# Designing an antibody Fv against the diol dehydratase small subunit

The target is the diol dehydratase small subunit from Streptosporangiaceae: MNRISPQTLRHQAEVALTHGNPQLAANFRRAAELATLSDEDVLRVYEALRPGRSKYDELSDLADWLEANGCPLTAALVREARDHPPTR

The starting Fv, numbered sequentially along its heavy (H:) and light (L:) chains, is: VH: EVQLVESGGGLIQPGGSLRLSCAASGLTVSDYFIHWVRQAPGKGLEWVSVLDDDGDTYYADSVKGRFTISRNNSKNTLYLQMNSLRAEDTAIYYCARLSSSDIRSWGQGTLVTVSS VL: DIQMTQSPSSVSASVGDRVTITCRASQGSLITVAWYQQKPGKAPQLLIYANSKLQSGVPPRFSGSGSGTDFTLTITSLQPEDFASYYCQQSYVGLPYTFGGGTKVEIK

Here is the predicted structure of the unmutated complex.
């Protein structure tokens, strides 16, 4: 199974910007960050981000880890999810 | 400002029971993971137990079946019920918030001495 | 549980020395490390979180580094107030947190 390279994803982000789609560009940039991680770690990030799966302190720790591991844009998304949990 | 204040320590005989309290201010105990950590005289830090924000509990193997962590949300207080105490449970017991860089806090500790 | 192996257990050093303390985690996935300083009779105090971020008010002679399984606390110019015990603590989503065995930094 071939992974899309971070460089390809960053290029796709630039293309999205030139076509006026900053939301898609941001998605590609976060994907470029995740492409640098192991498949196991990416799976754990996705599982933690599923609605209702993770608690405030779990998301805080995940964001700190992502930031420390070259994923600051993904960390910011995780912190936003932490601060705006689904209605319970 | 976050404050955690432990109380309830004292001298107890082996086999006895003791309940520690951790009164919190500046944070709501039901919103966060709050931990008990202990330190035997002259020894390092040993994690004991955590209560998560959903009320799930986790314990170190050395205390499973003997210790129970709980909280009272209306008093904003965390508890550690310690039963069947042993000499090796002698330690300073801290409550602490150990996750997230922006809200790490430790109490001052309460001493538990288990001696015949 | 993730085991944190901290070394050395003690170090004798002089004022002005560079001191390096290491922690190794038994698993490297999804952990970050915090470093604490503890003086006798006091609760531990946070120095470094998220591997390398300096807590507010901590002097810049303290630094943290590392990722994966290997983490380091460095004091670049030891001061008299730095003689204390130091502990690493791993943070992992949804797991009990664990501490290294500690390092006592003593005056030579």

Every structure and outcome here comes from computational prediction, and none has been confirmed by experiment.

## The light-chain loops and the target's helices

The H:p.Asp54Gly + L:p.Ser29Gln + L:p.Tyr92Phe mutant underperforms the starting design in predicted binding. Glycine removes the salt bridge from H:Asp54 to target Lys55 (target residues carry no prefix). The longer L:Gln29 loses the serine's hydrogen bonds to Asp41 and Arg44, while L:Phe92 only grazes Arg44. Losing polar contacts without replacing them probably explains the drop, and the starting design stays.

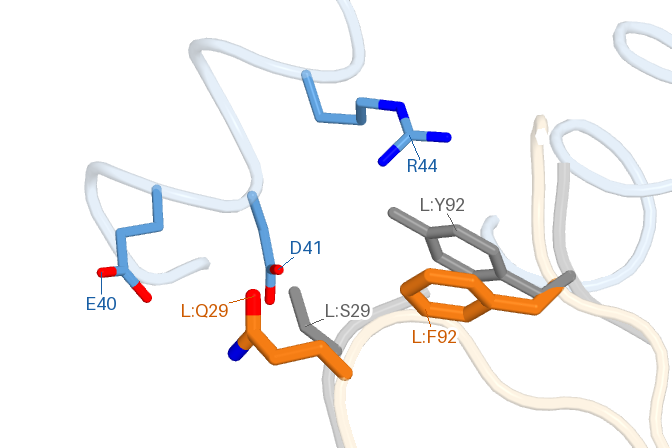
L:p.Ser29Gln + L:p.Tyr92Phe near target Glu40, Asp41 and Arg44, with old side chains gray, new ones orange and target residues blue. Only one of the repeated predictions is pictured each time, with dashes for its possible hydrogen bonds; the discussion ignores those that don't recur across predictions.

Benchmarked against the starting design, H:p.Phe33Ser + L:p.Leu30Met + L:p.Val93Tyr ranks higher for predicted binding. Flexible L:Met30 keeps the leucine's contacts with Arg44 and Trp65 and also reaches Asp41 and Leu62. L:Tyr93 trades the valine's Leu62 contact for Ala48, Ser54 and Glu58, with a hydrogen bond to Ser54. H:Ser33 gives up packing against Lys55 and Glu58 but adds a hydrogen bond to Asp57. Broader light-chain coverage may outweigh the lost ring, and all three mutations are carried forward.

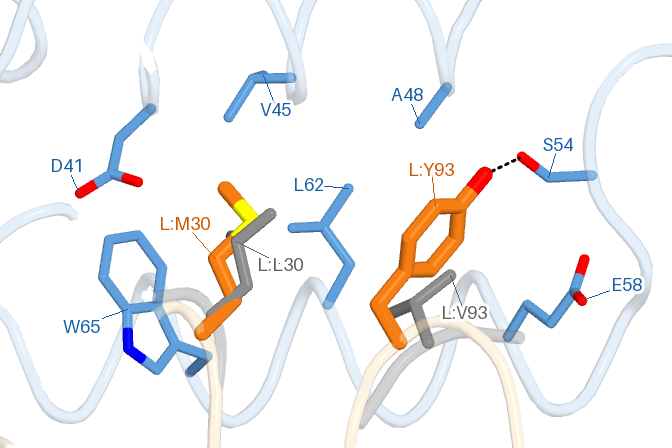
L:p.Leu30Met + L:p.Val93Tyr with target Asp41, Ala48, Ser54, Glu58, Leu62 and Trp65.

The H:p.Ser101Ala + L:p.Thr32Leu + L:p.Ser91Gly + L:p.Tyr92Phe mutant is predicted to bind more tightly than the best design so far. Where threonine met only Trp65, L:Leu32 also covers Asp61 and Asp64. L:Phe92 loses the tyrosine's hydrogen bond to Arg44 but settles among Arg44, Asp61, Leu62 and Trp65. H:Ala101 picks up Tyr56, and L:Gly91 makes no lasting contact.

Nonpolar packing around Leu62 and Trp65 plausibly repays a lost salt bridge between H:Asp52 and Lys55. The same phenylalanine packed little in the first mutant, so its role seems to depend on its neighbours. All four mutations are kept.

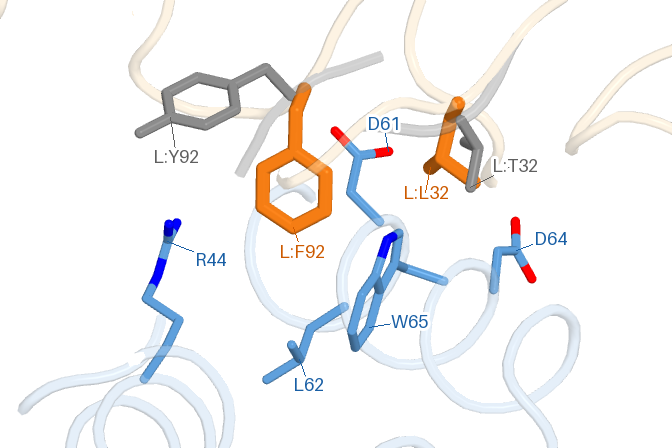
L:p.Tyr92Phe + L:p.Thr32Leu with target Arg44, Asp61, Leu62, Asp64 and Trp65.

In modelled binding, H:p.Asp53Ser + L:p.Ile31Phe + L:p.Phe92Val falls far short of the best design so far. L:Val92 holds none of the ring's four partners, probably because it is too short. H:Ser53 largely lets go of Lys55, and L:Phe31, despite its size, only brushes Trp65 as isoleucine did. The H:Asp52 salt bridge returns without rescuing the mutant, which is discarded.

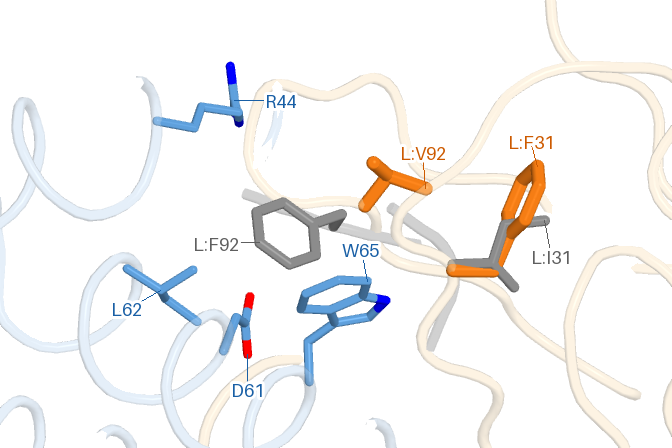
L:p.Phe92Val + L:p.Ile31Phe near target Arg44, Asp61, Leu62 and Trp65.

Compared with the best design so far, H:p.Ser33Gly + L:p.Ile31Leu + L:p.Tyr93Gln ranks lower for predicted binding. H:Gly33 keeps the backbone hydrogen bond to Asp57, and L:Leu31 remains at the fringe of Trp65. The larger change is at L:Tyr93, which by now lies against Asp57, Glu58 and Asp61, with a backbone hydrogen bond to Asp61. Glutamine exchanges all this for a hydrogen bond to Arg44, apparently a poor trade, and L:Lys53 loses a salt bridge to Asp64. Nothing is retained.

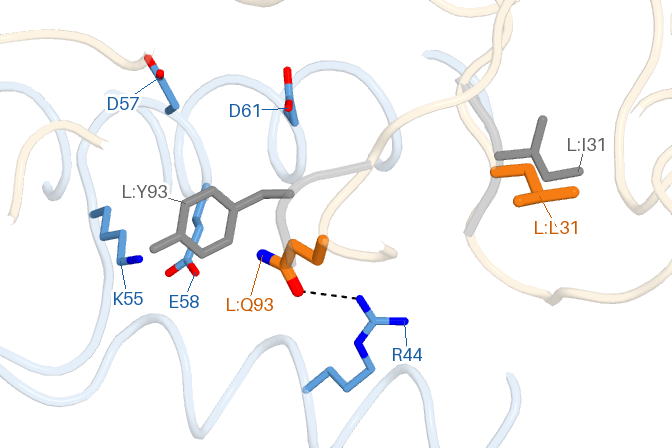
L:p.Tyr93Gln + L:p.Ile31Leu near target Arg44, Asp57, Glu58 and Asp61.

## CDR-H3 and the acidic surface

The H:p.Ser100Gly + H:p.Asp102Thr + L:p.Tyr97Leu mutant is expected to bind more tightly than the best design so far. Yet each mutated position loses contact. H:Gly100 gives up hydrogen bonds to Asp61 and Asp64, H:Thr102 loses one to Tyr56, and L:Leu97 no longer skims Asp61.

The binder also shifts on the target. H:Asp53 gains a salt bridge to Lys55, and backbone hydrogen bonds now join H:Ala101 to Asp61 and L:Phe92 to Arg44, while H:Arg97 loses its salt bridge to Asp57. Glycine's flexibility may permit this seating, and removing a negative charge near an acidic surface may help, but the contacts alone do not settle the cause. All three mutations are carried forward.

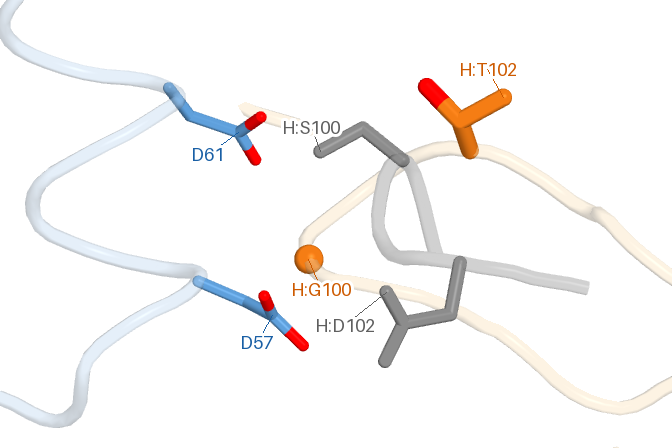
H:p.Ser100Gly + H:p.Asp102Thr near target Asp57 and Asp61, with the old binder laid onto the new pose.

## Around target Lys55 and Trp65

The H:p.Asp54Glu + L:p.Met30Ile + L:p.Leu32Phe mutant greatly underperforms the best design so far in predicted binding. H:Glu54 keeps the charge but loses the Lys55 salt bridge, suggesting that length matters too. L:Ile30 stops packing against Arg44, though it gains backbone hydrogen bonds to Asp41 and Arg44. L:Phe32 exchanges Asp64 for Leu62, and the binder moves, perhaps to accommodate the ring. The mutations are dropped.

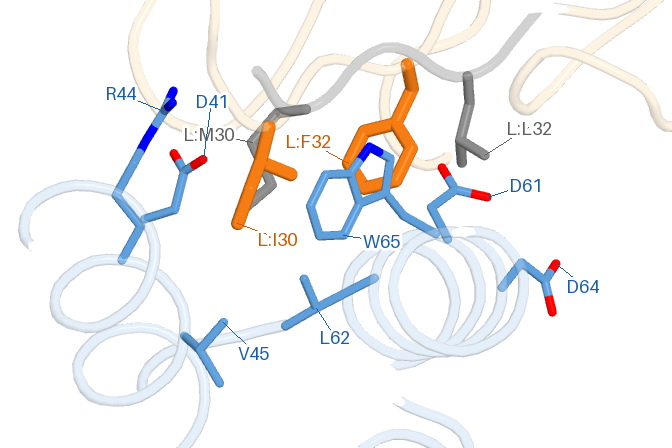
L:p.Met30Ile + L:p.Leu32Phe with target Asp41, Arg44, Asp61, Leu62, Asp64 and Trp65.

Set against the best design so far, H:p.Asp54Leu + L:p.Leu32Ile + L:p.Lys53Arg + L:p.Tyr93Gln ranks far lower for computed binding. Uncharged H:Leu54 cannot pair with Lys55, and L:Ile32, branched closer to the backbone, misses Asp64. L:Arg53 adds packing to the Asp64 salt bridge but, like lysine, sits near positively charged Arg79. L:Gln93 replaces a backbone hydrogen bond to Arg44 with side-chain contacts, while L:Phe92 loses its own bond there and its Trp65 contact. The losses seem to dominate, and the mutant is set aside.

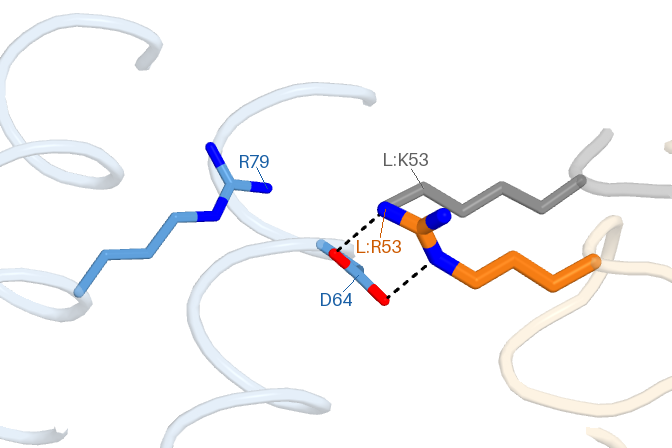
L:p.Lys53Arg with target Asp64 and Arg79.

The H:p.Ser33Tyr + L:p.Met30Leu + L:p.Leu32Thr + L:p.Tyr93Val mutant is predicted to bind far less tightly than the best design so far. It cannot be placed reliably on the target, so its contacts are unknown. The light-chain mutations restore starting residues and may undo packing around Trp65, while H:Tyr33 adds bulk where serine had no stable partner. None is kept.

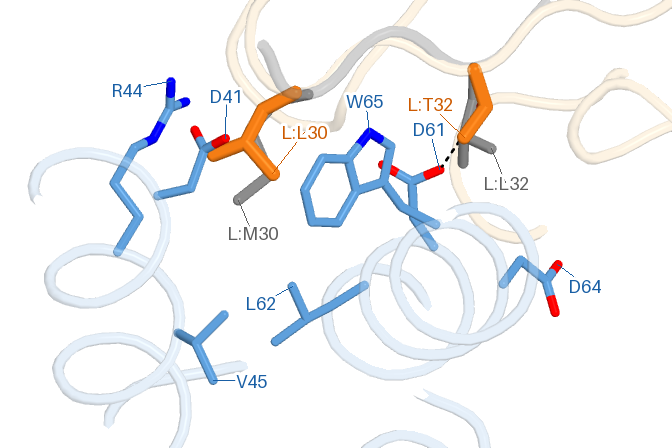
L:p.Met30Leu + L:p.Leu32Thr shown with target Asp41, Arg44, Asp61, Leu62, Asp64 and Trp65.

Predicted binding for H:p.Gly100Ser + L:p.Leu32Thr + L:p.Gly91Ser trails that of the best design so far by a wide margin. These reversions also leave no trustworthy model of the complex. Threonine may cover less of Asp61, Asp64 and Trp65 than leucine does, and replacing two glycines may constrain the loops. The design stays unchanged.

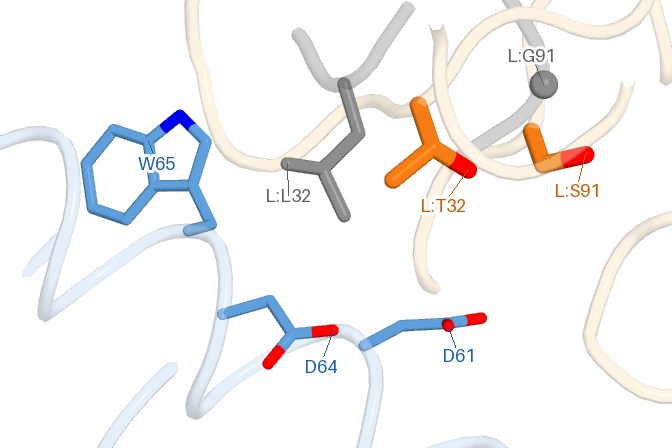
L:p.Leu32Thr + L:p.Gly91Ser shown with target Asp61, Asp64 and Trp65.

## The polar contacts

Benchmarked against the best design so far, H:p.Asp54Phe + H:p.Ser99Thr + L:p.Ser29Arg ranks much lower for predicted binding. H:Phe54 abandons the Lys55 salt bridge, and H:Thr99 loses the hydrogen bond to Asp57 despite retaining a hydroxyl. L:Arg29 replaces a hydrogen bond to Asp41 with a salt bridge and rests against Glu40. That new charge pair apparently cannot offset the heavy-chain losses, and the mutant is rejected.

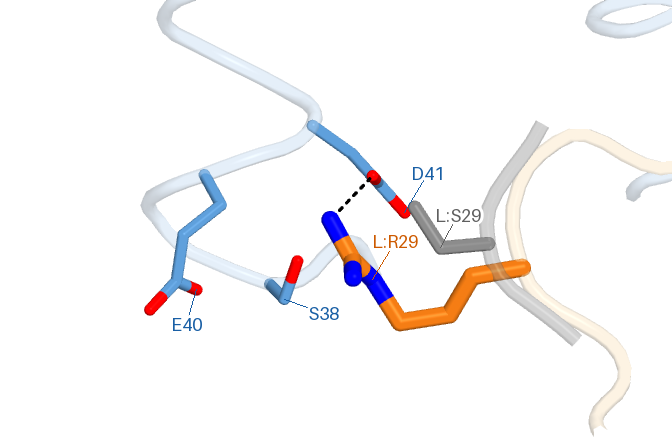
L:p.Ser29Arg with target Ser38, Glu40 and Asp41.

The H:p.Asp53Tyr + H:p.Ala101Leu + L:p.Gly28Ala mutant is expected to bind much less tightly than the best design so far. H:Tyr53 still lies against Lys55 but has no charge to pair with it. H:Leu101 keeps the backbone hydrogen bond to Asp61 and adds packing there, while L:Ala28 loses a faint contact with Trp65. The missing salt bridge, together with a lost backbone bond between L:Phe92 and Arg44, may explain the fall. These mutations are left behind.

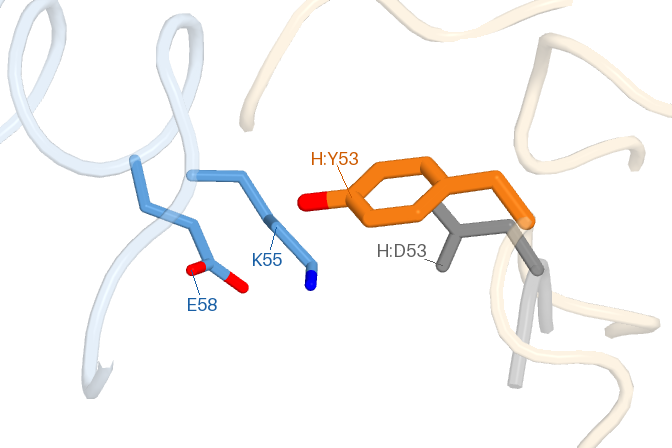
H:p.Asp53Tyr with target Lys55 and Glu58.

In computed binding, H:p.Gly100Thr + L:p.Ser29Arg + L:p.Tyr93Asp markedly underperforms the best design so far. H:Thr100, like glycine, only skims the target. This time L:Arg29 finds no steady partner, so the serine's bond to Asp41 goes unreplaced. L:Asp93 forms a salt bridge with Arg44, but both it and L:Phe92 lack the earlier backbone hydrogen bonds to that residue. Matching charge seems a poor substitute for those bonds, and nothing is carried forward.

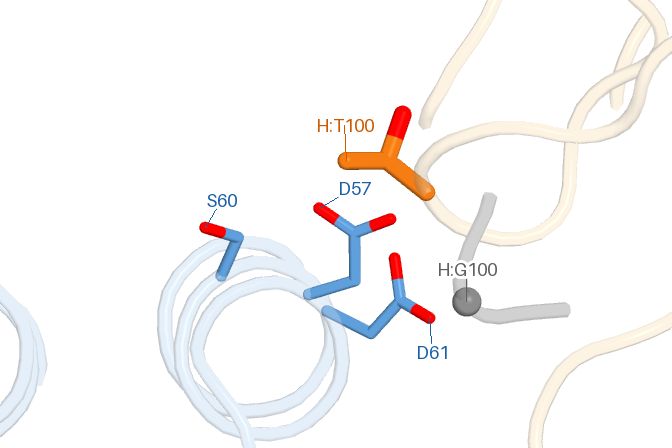
H:p.Gly100Thr near target Asp57, Ser60 and Asp61.

## Light-chain positions 32 and 92

Relative to the best design so far, L:p.Leu32Ala + L:p.Asn51Leu + L:p.Phe92Trp ranks far lower for predicted binding. The modelled placement is too uncertain to supply new contacts. Alanine probably leaves a gap over Trp65, while tryptophan may crowd the phenylalanine's site beside Asp61 and Leu62. L:Asn51 had only marginal contact with Ala68, so its part is unclear. The mutant is discarded.

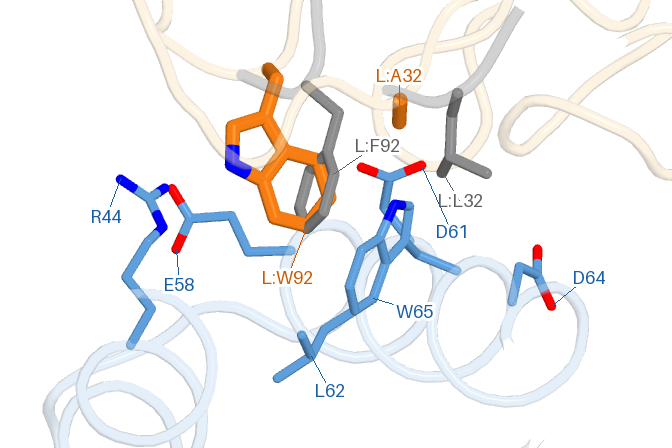
L:p.Phe92Trp + L:p.Leu32Ala shown with target Arg44, Asp61, Leu62, Asp64 and Trp65.

The L:p.Leu32Phe + L:p.Phe92Leu + L:p.Tyr93Asn mutant is predicted to bind far less tightly than the best design so far. Again no dependable arrangement emerges. The leucine and phenylalanine that shared Asp61 and Trp65 have swapped places, which suggests that the position of each shape matters beyond overall hydrophobicity. Replacing L:Tyr93 beside Arg44 could also contribute. None of the three is adopted.

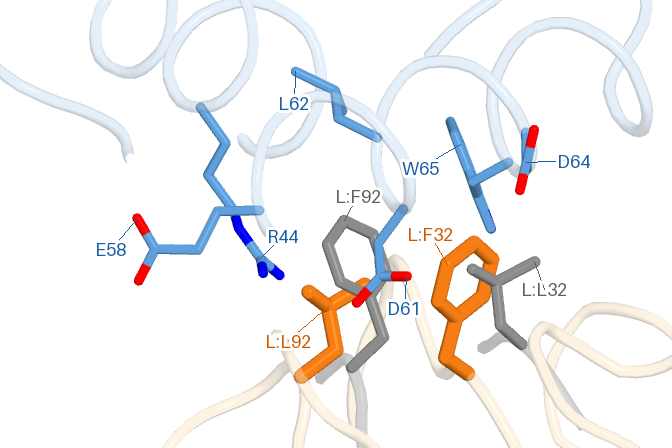
L:p.Leu32Phe + L:p.Phe92Leu shown with target Arg44, Asp61, Leu62, Asp64 and Trp65.

## The whole interface

The best design overall carries H:p.Phe33Ser + H:p.Ser100Gly + H:p.Ser101Ala + H:p.Asp102Thr + L:p.Leu30Met + L:p.Thr32Leu + L:p.Ser91Gly + L:p.Tyr92Phe + L:p.Val93Tyr + L:p.Tyr97Leu. Its predicted binding is far better than that of the starting design, and its interface is modelled with confidence.

Its sequence is: VH: EVQLVESGGGLIQPGGSLRLSCAASGLTVSDYSIHWVRQAPGKGLEWVSVLDDDGDTYYADSVKGRFTISRNNSKNTLYLQMNSLRAEDTAIYYCARLSGATIRSWGQGTLVTVSS VL: DIQMTQSPSSVSASVGDRVTITCRASQGSMILVAWYQQKPGKAPQLLIYANSKLQSGVPPRFSGSGSGTDFTLTITSLQPEDFASYYCQQGFYGLPLTFGGGTKVEIK

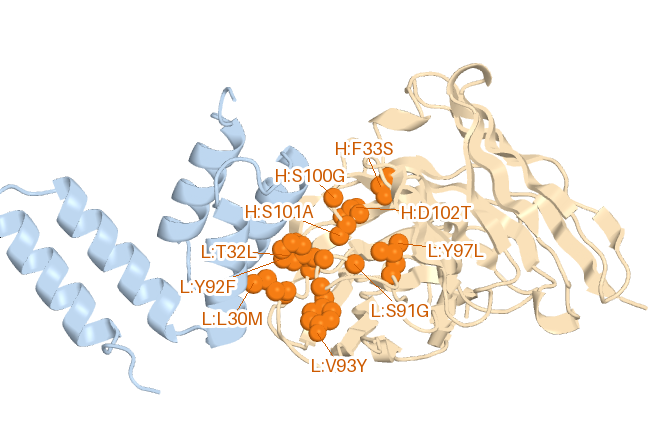
The final complex, with the target pale blue, the binder pale orange and side chains that differ from the start as orange spheres.

Because the mutations come in groups, preferences at single positions are inferences. The predictions favor a nonpolar cluster around target Leu62 and Trp65: flexible L:Met30, L:Leu32 reaching to Asp64, and aromatic L:Phe92. Beside it they favor L:Tyr93, with backbone hydrogen bonds tying both it and L:Phe92 to Arg44.

Around that cluster, they favor short acidic side chains, H:Asp53 and H:Asp54, against Lys55, and small hydroxyl side chains, H:Ser99 and L:Ser29, against Asp57 and Asp41 respectively. Compact H:Gly100 and H:Ala101 sit by Asp61, while L:Ala50 and L:Lys53 meet Asp64.

The predictions disfavor replacing the aspartates at Lys55, enlarging those serines, or reshaping the nonpolar cluster, even with chemically similar residues. They also argue against adding a salt bridge at the cost of existing packing and hydrogen bonds.